Side-chain changes at a nanobody interface with a DUF7734 protein

A tyrosine in one loop of the target, a DUF7734 domain-containing protein from Cyanophyceae, is touched by all three complementarity-determining regions (CDRs) of the starting nanobody. The rest of the site includes a largely hydrophobic strand surface with charged residues nearby. Every structure and binding effect described here is a computed prediction, not a measurement.

Target sequence: MTNLPSLAARLENYTLKYPQEILLVHTLIDGEEDMVLVFKGFSSSLIRPTAYDPEVPVLPETAVVTSIDQLKSPYQPQSPQYIAQNISLESFIAKITALGL

Starting nanobody: QVQLVESGGGVVQAGGSLRLSCAASGSDSVDLASAWYRQAPGNVRRLVAAIFDFAGKTNYEDSVRGRFTISRDNAENTVSLQMNSLKPEDTAIYYCNVVSLDERRYSLTRSWGQGTQVTVSS

The two are predicted to dock like this:
Amino acid sequence: MTNLPSLAARLENYTLKYPQEILLVHTLIDGEEDMVLVFKGFSSSLIRPTAYDPEVPVLPETAVVTSIDQLKSPYQPQSPQYIAQNISLESFIAKITALGL
Amino acid sequence: QVQLVESGGGVVQAGGSLRLSCAASGSDSVDLASAWYRQAPGNVRRLVAAIFDFAGKTNYEDSVRGRFTISRDNAENTVSLQMNSLKPEDTAIYYCNVVSLDERRYSLTRSWGQGTQVTVSS
């Protein structure tokens, strides 16, 4: 029996298949806003230090994903190149599921 | 590494205001988030306010919401914390923190300033 990949792993796999894209995952974790950056198979929280610890996931079970933004890589802070903004988690998961991810 | 220099701390009466400033140098990386933390004696360093540079979103500790405002000036490459209606419990060392992306190494770099003391007397 094969375990299903975590949400973070599925998003990382998406960015491995489409390395020209960056995902910004807007989250609420324990009532606090954070963002998780995902690109080229890597994901990390922007506020929470996620030092290597196999017991501390970048998207814990308590995380509520409020939206996902897609941007073109490389990131341009003065002129971010959005592909799409404010995508619901449900819509993005449907999209990546349809892509076999 | 990004070098961070804080300024603007000092001693102020309760109810007063201070503006902290944090200037960043070394612009080889892309800044993603800037934040202010504080550490009172005997306590751990805790988040006070954050701004996500690419989205402009902010986050505040509940005890400072409505009194403190974080802002970013990209032209001056500074992040500021406006602190109004200061209370004695706001007394702490305030630290600037910047999180930057190194796309070549697929890594985040977290840089800290040396801290600036804020003392609120009653």

Numbering runs sequentially along each chain, not by an antibody scheme. Residues belong to the binder unless marked as the target's. Initially, L32, F54 and E103 meet that tyrosine, target Y75, while F52 covers target D34, M35, L46 and I47. Each variant is made from, and compared with, the best design so far, called the working design.

(1) K57R+E103L is predicted to be deleterious. In the starting design, K57 of CDR2 hydrogen-bonds to target H26, and E103 of CDR3 lies against target F39 and P74 while bonding to the backbone of target Y75. Leucine's side chain cannot make such a bond, but the variant has no reliable modelled pose, so its contacts cannot be read. The starting design is kept.

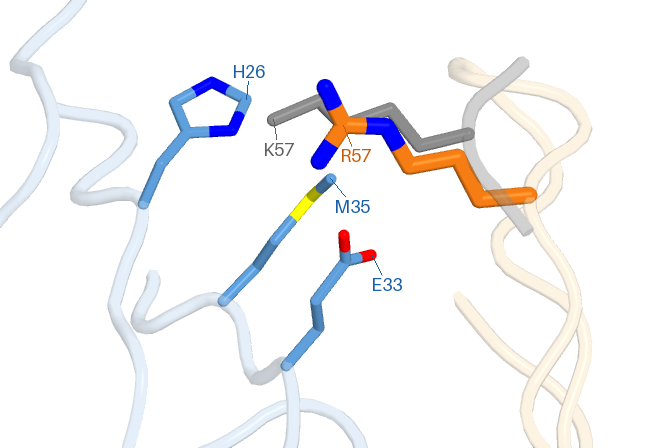
Binder change K57R near target H26, E33 and M35, with the old side chain gray, the new one orange and target residues blue. In every panel, a dashed line is a polar contact in that particular model; the text counts only contacts that most of the models share.

(2) V30W+Y106E gives a large predicted gain. In CDR1, W30 only grazes target P77, against which valine packed. In CDR3, E106 gives up the tyrosine's contacts with target F39 and F42 but stays against target K40, whose positive charge plausibly suits a carboxylate. E103 also gains a hydrogen bond to target S73, and A33 and L108 reach target L46 and L37, respectively. Neither change can be credited alone, and both enter the working design.

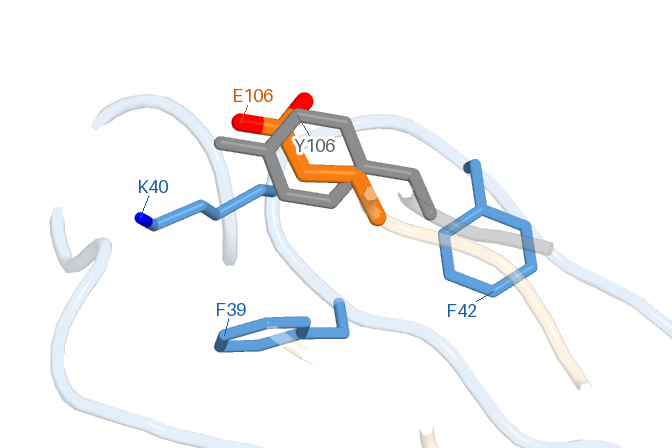
Binder change Y106E with target F39, K40 and F42.

(3) For A33G+L108V, the predicted effect is strongly negative. Glycine removes the CDR1 methyl group that touched target L46. In CDR3, the shorter V108 keeps target S44 and meets F42, but loses target L37 and L46. Reduced cover of these two leucines may be costly in this pose, and the variant is set aside.

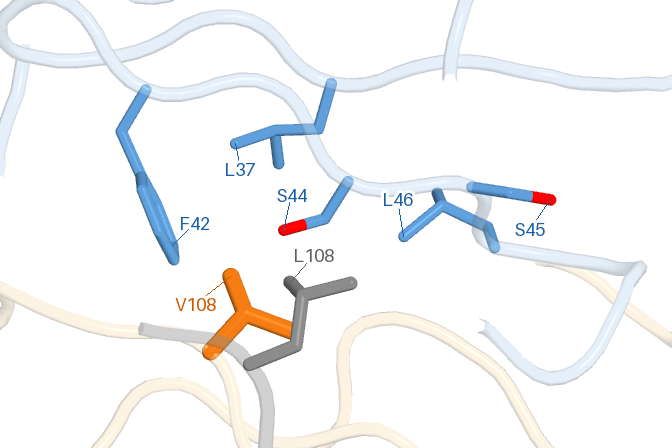
Binder change L108V with target L37, F42, S44, S45 and L46.

(4) L101M+L108V is expected to reduce affinity. M101 in CDR3 touches target L37 and F39 just as leucine did, whereas V108 again loses target L37 and L46. Hydrogen bonds from K57 to target H26 and from R110 to the backbone of target L46 also disappear. The contacts point more toward position 108 than 101, and neither change is kept.

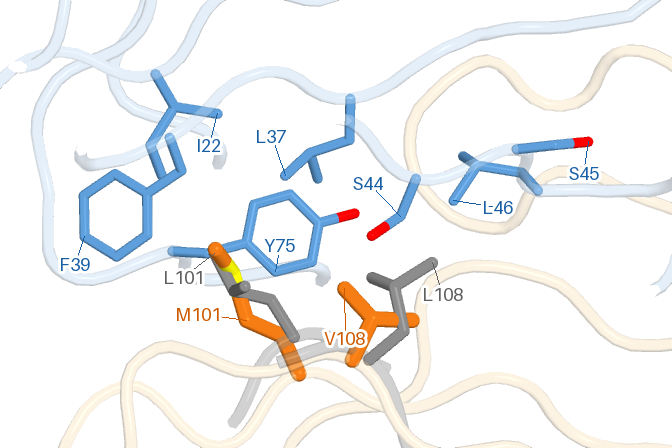
Binder changes L101M+L108V with target I22, L37, F39, S44, S45, L46 and Y75.

(5) E103T+S107V is inferior by the score. E103 packs against target F39 and P74 and hydrogen-bonds to target S73 and the Y75 backbone; threonine, probably too short for this role, only brushes target Y75. Nearby in CDR3, V107 loses serine's marginal contact with target F42. The working design stands.

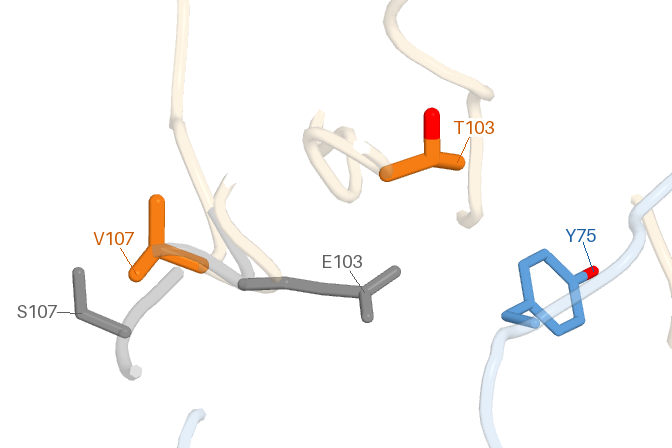
Binder changes E103T+S107V near target Y75, with the old binder laid onto the new pose.

(6) R105T+L108V brings a predicted loss. Position 105 in CDR3 has no persistent target contact as either residue, while V108 once more trades target L37 and L46 for F42. This strengthens the inference that the present pose needs leucine's reach, and the pair is dropped.

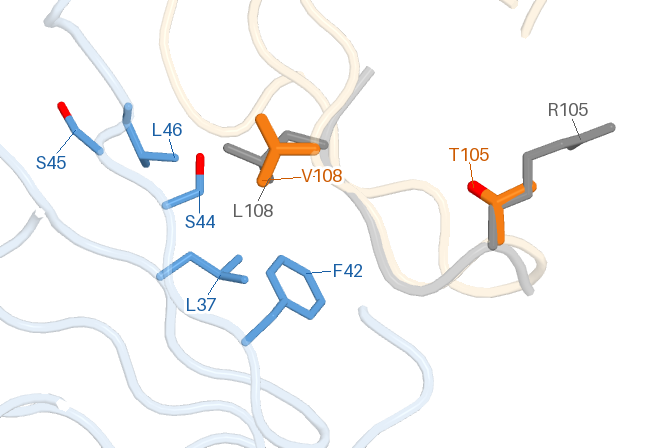
Binder changes R105T+L108V with target L37, F42, S44, S45 and L46.

(7) D31W+L32F is predicted to be deleterious. Both changes enlarge CDR1, although W31, like the aspartate, only skims the target. F32 retains leucine's contacts with target L37, L46 and Y75 and adds target L24. The contacts do not explain the loss, and the variant is not adopted.

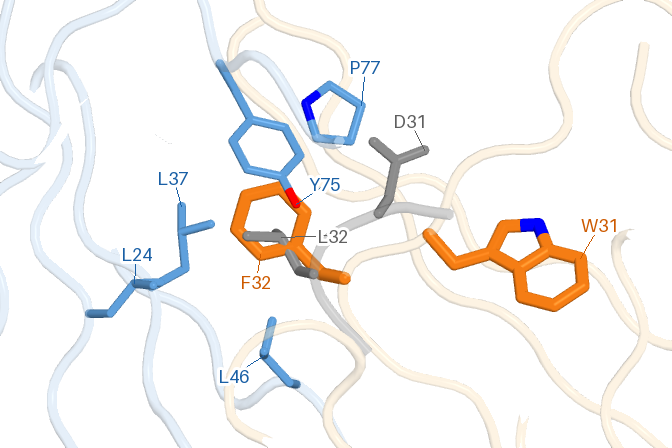
Binder changes D31W+L32F with target L24, L37, L46, Y75 and P77.

(8) The predicted effect of K57R+L108I is negative. R57 preserves the hydrogen bond to target H26 and packs against that residue instead of target E33. I108 keeps target S44 but, like valine, loses target L37 and L46. Since isoleucine matches leucine in size, branching close to the backbone may be the difficulty here. The working design is unchanged.

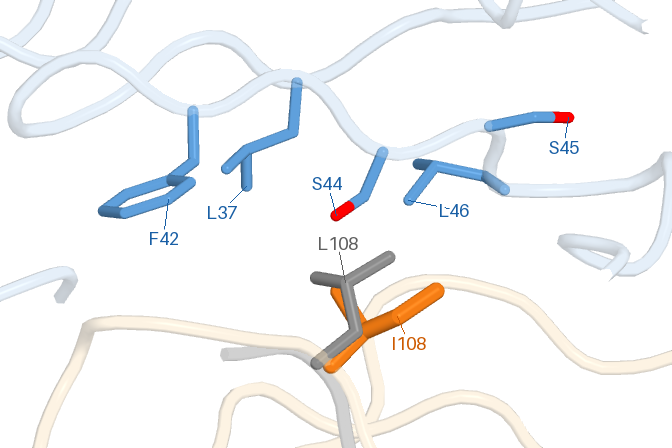
Binder change L108I with target L37, F42, S44, S45 and L46.

(9) A33G+N97Y is predicted to be beneficial. At the base of CDR3, where asparagine made no lasting contact, Y97 lies against target I47, R48 and P49; G33 only grazes target L46 and I47. The pose shifts, bringing framework Y37 onto target P49 and A50 onto target I47, while L32 and L101 leave target L37 and K57 loses its bond to target H26. A broad ring covering this loop is a plausible source of the gain, though glycine may help permit the shift. Both changes are carried forward.

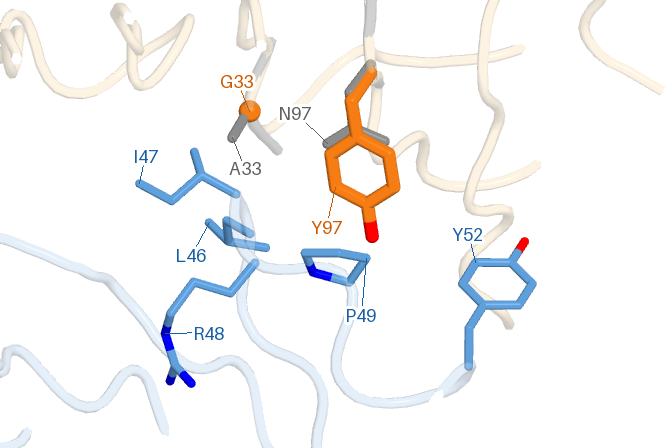
Binder changes A33G+N97Y with target L46, I47, R48, P49 and Y52, the old binder laid onto the new pose.

(10) D31I+S34A is expected to enhance affinity. Position 31 has no stable target contact before or after, and A34, like serine, lies at the fringe of target L46 and I47. The differences appear elsewhere: D53 gains a hydrogen bond to target Y75, and F54 moves from target P77 and Q78 to L24 and M35. These two CDR1 changes therefore seem to act indirectly, and both join the working design.

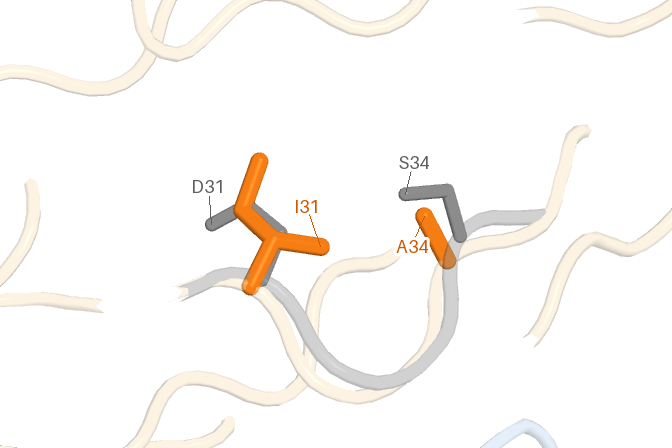
Binder changes D31I+S34A, with no target residue close enough to be drawn.

(11) L101M+S107T is predicted to be neutral. The flexible M101 keeps leucine's contact with target Y75 and adds target F39, while T107 brushes that phenylalanine as serine did. The extra contact brings no evident advantage, so the working design stays.

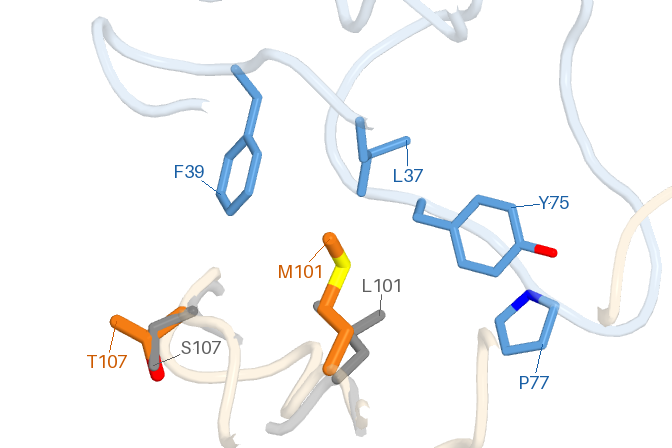
Binder changes L101M+S107T with target L37, F39, Y75 and P77.

(12) L101M+L108V leaves predicted affinity essentially unchanged, unlike the same pair in variant 4. L108 now lies against target L37, F39 and F42, and valine retains the last two, while M101 adds target F39. The salt bridge from E106 to target K40 is lost without an evident net cost. Position 108 may be more tolerant now that it no longer covers target L46. The pair is not retained.

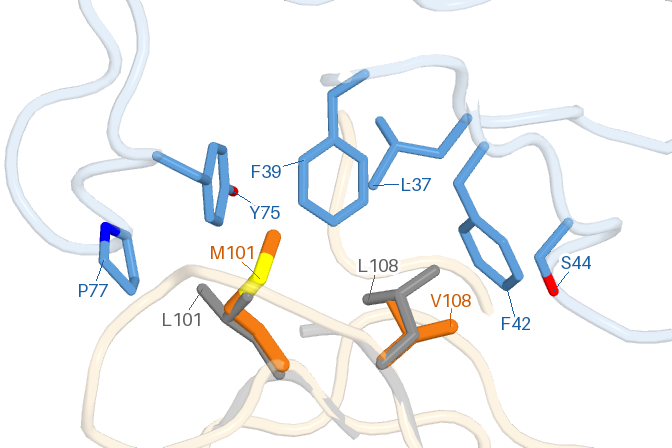
Binder changes L101M+L108V with target L37, F39, F42, S44, Y75 and P77.

(13) L101M+E103Y is level with the working design by the score. M101 exchanges target Y75 for F39, and Y103 rests on target P77 as glutamate did. E103 no longer makes its earlier hydrogen bonds, which may explain why it can now be replaced. Neither change is taken up.

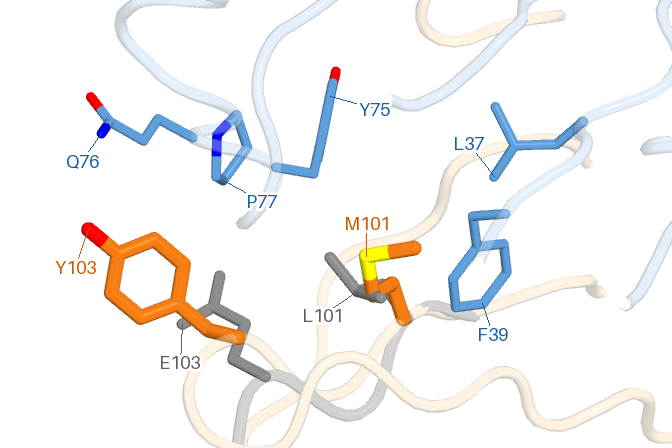
Binder changes L101M+E103Y with target L37, F39, Y75, Q76 and P77.

(14) R105T+L108V has no appreciable predicted effect, in contrast to variant 6. Position 105 still makes no regular contact, and V108 holds target F39 and F42 while giving up L37. The cost of this pair evidently depends on the surrounding design, which remains as it was.

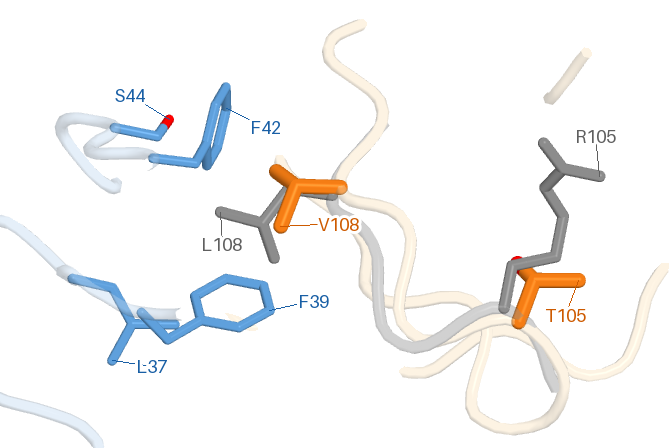
Binder changes R105T+L108V with target L37, F39, F42 and S44.

(15) L101M+R110N is predicted to be neutral. M101 again moves from target Y75 to F39. In CDR3, the shorter N110 loses arginine's hydrogen bond to target S44 and only just reaches target T50, suggesting that this bond contributes little. The working design is kept.

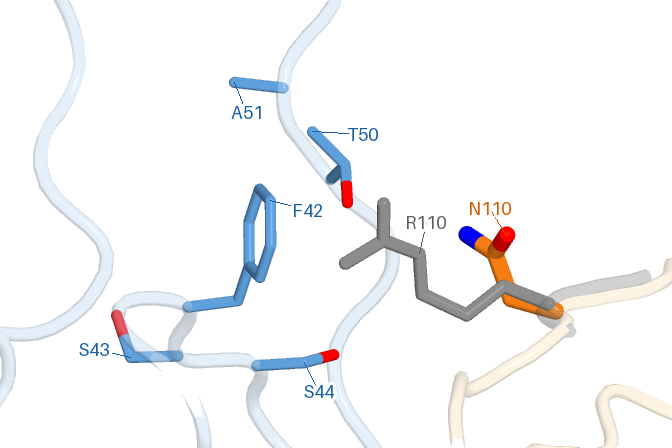
Binder change R110N with target F42, S43, S44, T50 and A51.

(16) A55G+L101M gives neither a predicted gain nor a loss. Position 55 in CDR2 has no sustained target contact as either residue, and M101 touches target F39 as well as Y75. Leucine and methionine appear interchangeable in this pose, and the variant goes no further.

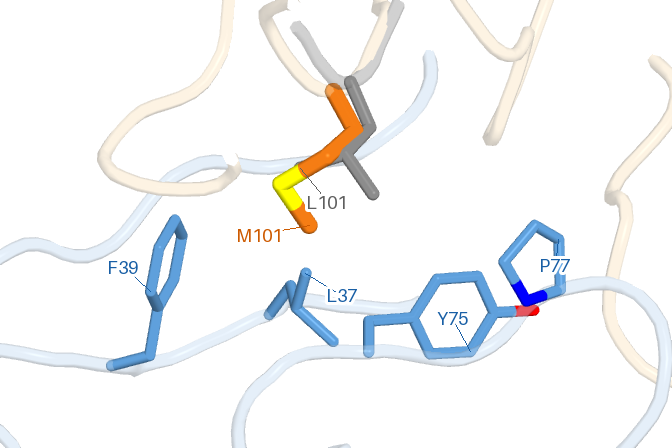
Binder change L101M with target L37, F39, Y75 and P77.

(17) A35E+F54R is expected to reduce affinity sharply. A35 sits at the edge of target I47, and F54 packs among target L24, M35, L46 and Y75. Both changes put charge beside nonpolar surface, where shedding water is likely to be costly. No dependable pose emerges, however, and the two effects cannot be separated. Both changes are discarded.

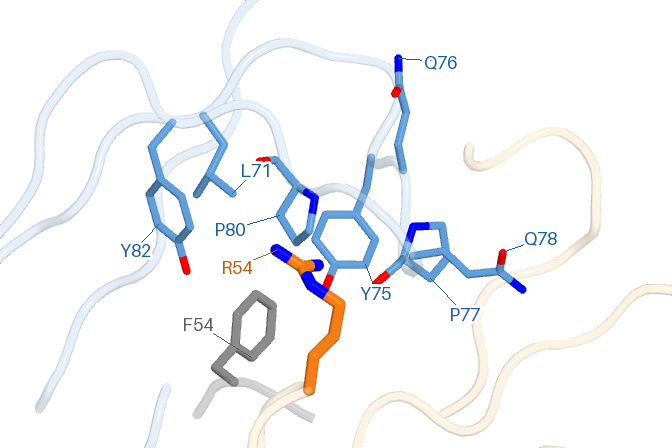
Binder change F54R with target L71, Y75, Q76, P77, Q78, P80 and Y82, the variant laid onto the earlier design's pose.

(18) A50F+R110K produces a large predicted loss. F50 in CDR2 keeps alanine's contact with target I47 and adds target M35, while K110 keeps the bond to target S44 and adds one to the backbone of target S45. N59 switches its hydrogen bond from the backbone to the side chain of target E33, and E103 leaves target P77. These contacts do not account for the loss. Because variant 15 tolerates a change at 110, crowding by F50 is a reasonable but unproven cause. The working design stands.

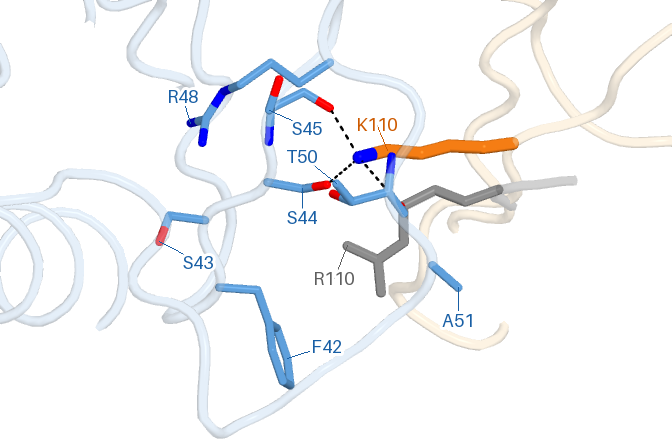
Binder change R110K with target F42, S43, S44, S45, R48, T50 and A51.

The best design overall is variant 10, carrying V30W+D31I+A33G+S34A+N97Y+Y106E. It is far superior to the start by the score, and its interface is modelled with confidence.

Final nanobody: QVQLVESGGGVVQAGGSLRLSCAASGSDSWILGAAWYRQAPGNVRRLVAAIFDFAGKTNYEDSVRGRFTISRDNAENTVSLQMNSLKPEDTAIYYCYVVSLDERRESLTRSWGQGTQVTVSS

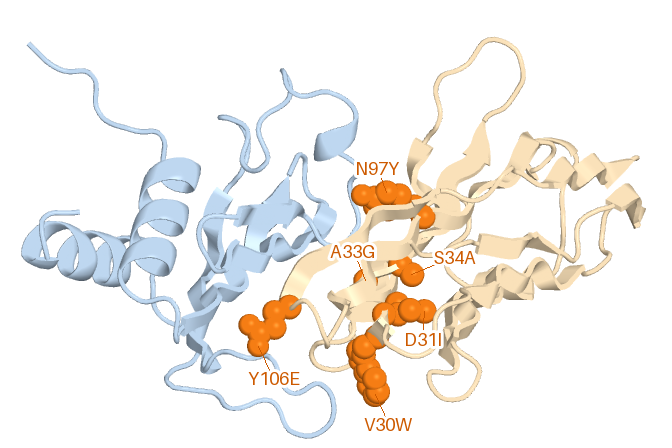
The whole final complex, with the target pale blue, the binder pale orange and side chains that differ from the start shown as orange spheres.

Against this target, the predictions favor a hydrophobic centre built from aromatic and aliphatic side chains. F52 and F54 cover target M35 and L46, with L32 and V99 also meeting the latter, and L32, F54 and L101 surround target Y75. Tyrosine at 97 spans target I47 to P49, supported by framework Y37 and W112, while W30 rests on target P77 and Q78. Leucine is the safest choice at 108, over target L37, F39 and F42, although the final pose tolerates valine there and methionine at 101. Polar partners complete the interface: E106 pairs with target K40, K57 and N59 with target E33, and D53 with target Y75.

The predictions also favor small residues at 33, 34 and 50. They argue against introducing charges together at 35 and 54, against added bulk at 50 or at 31 and 32, and against valine or isoleucine at 108 while that position covers target L46. Each of these preferences comes from paired changes, so assigning it to a single position remains an inference.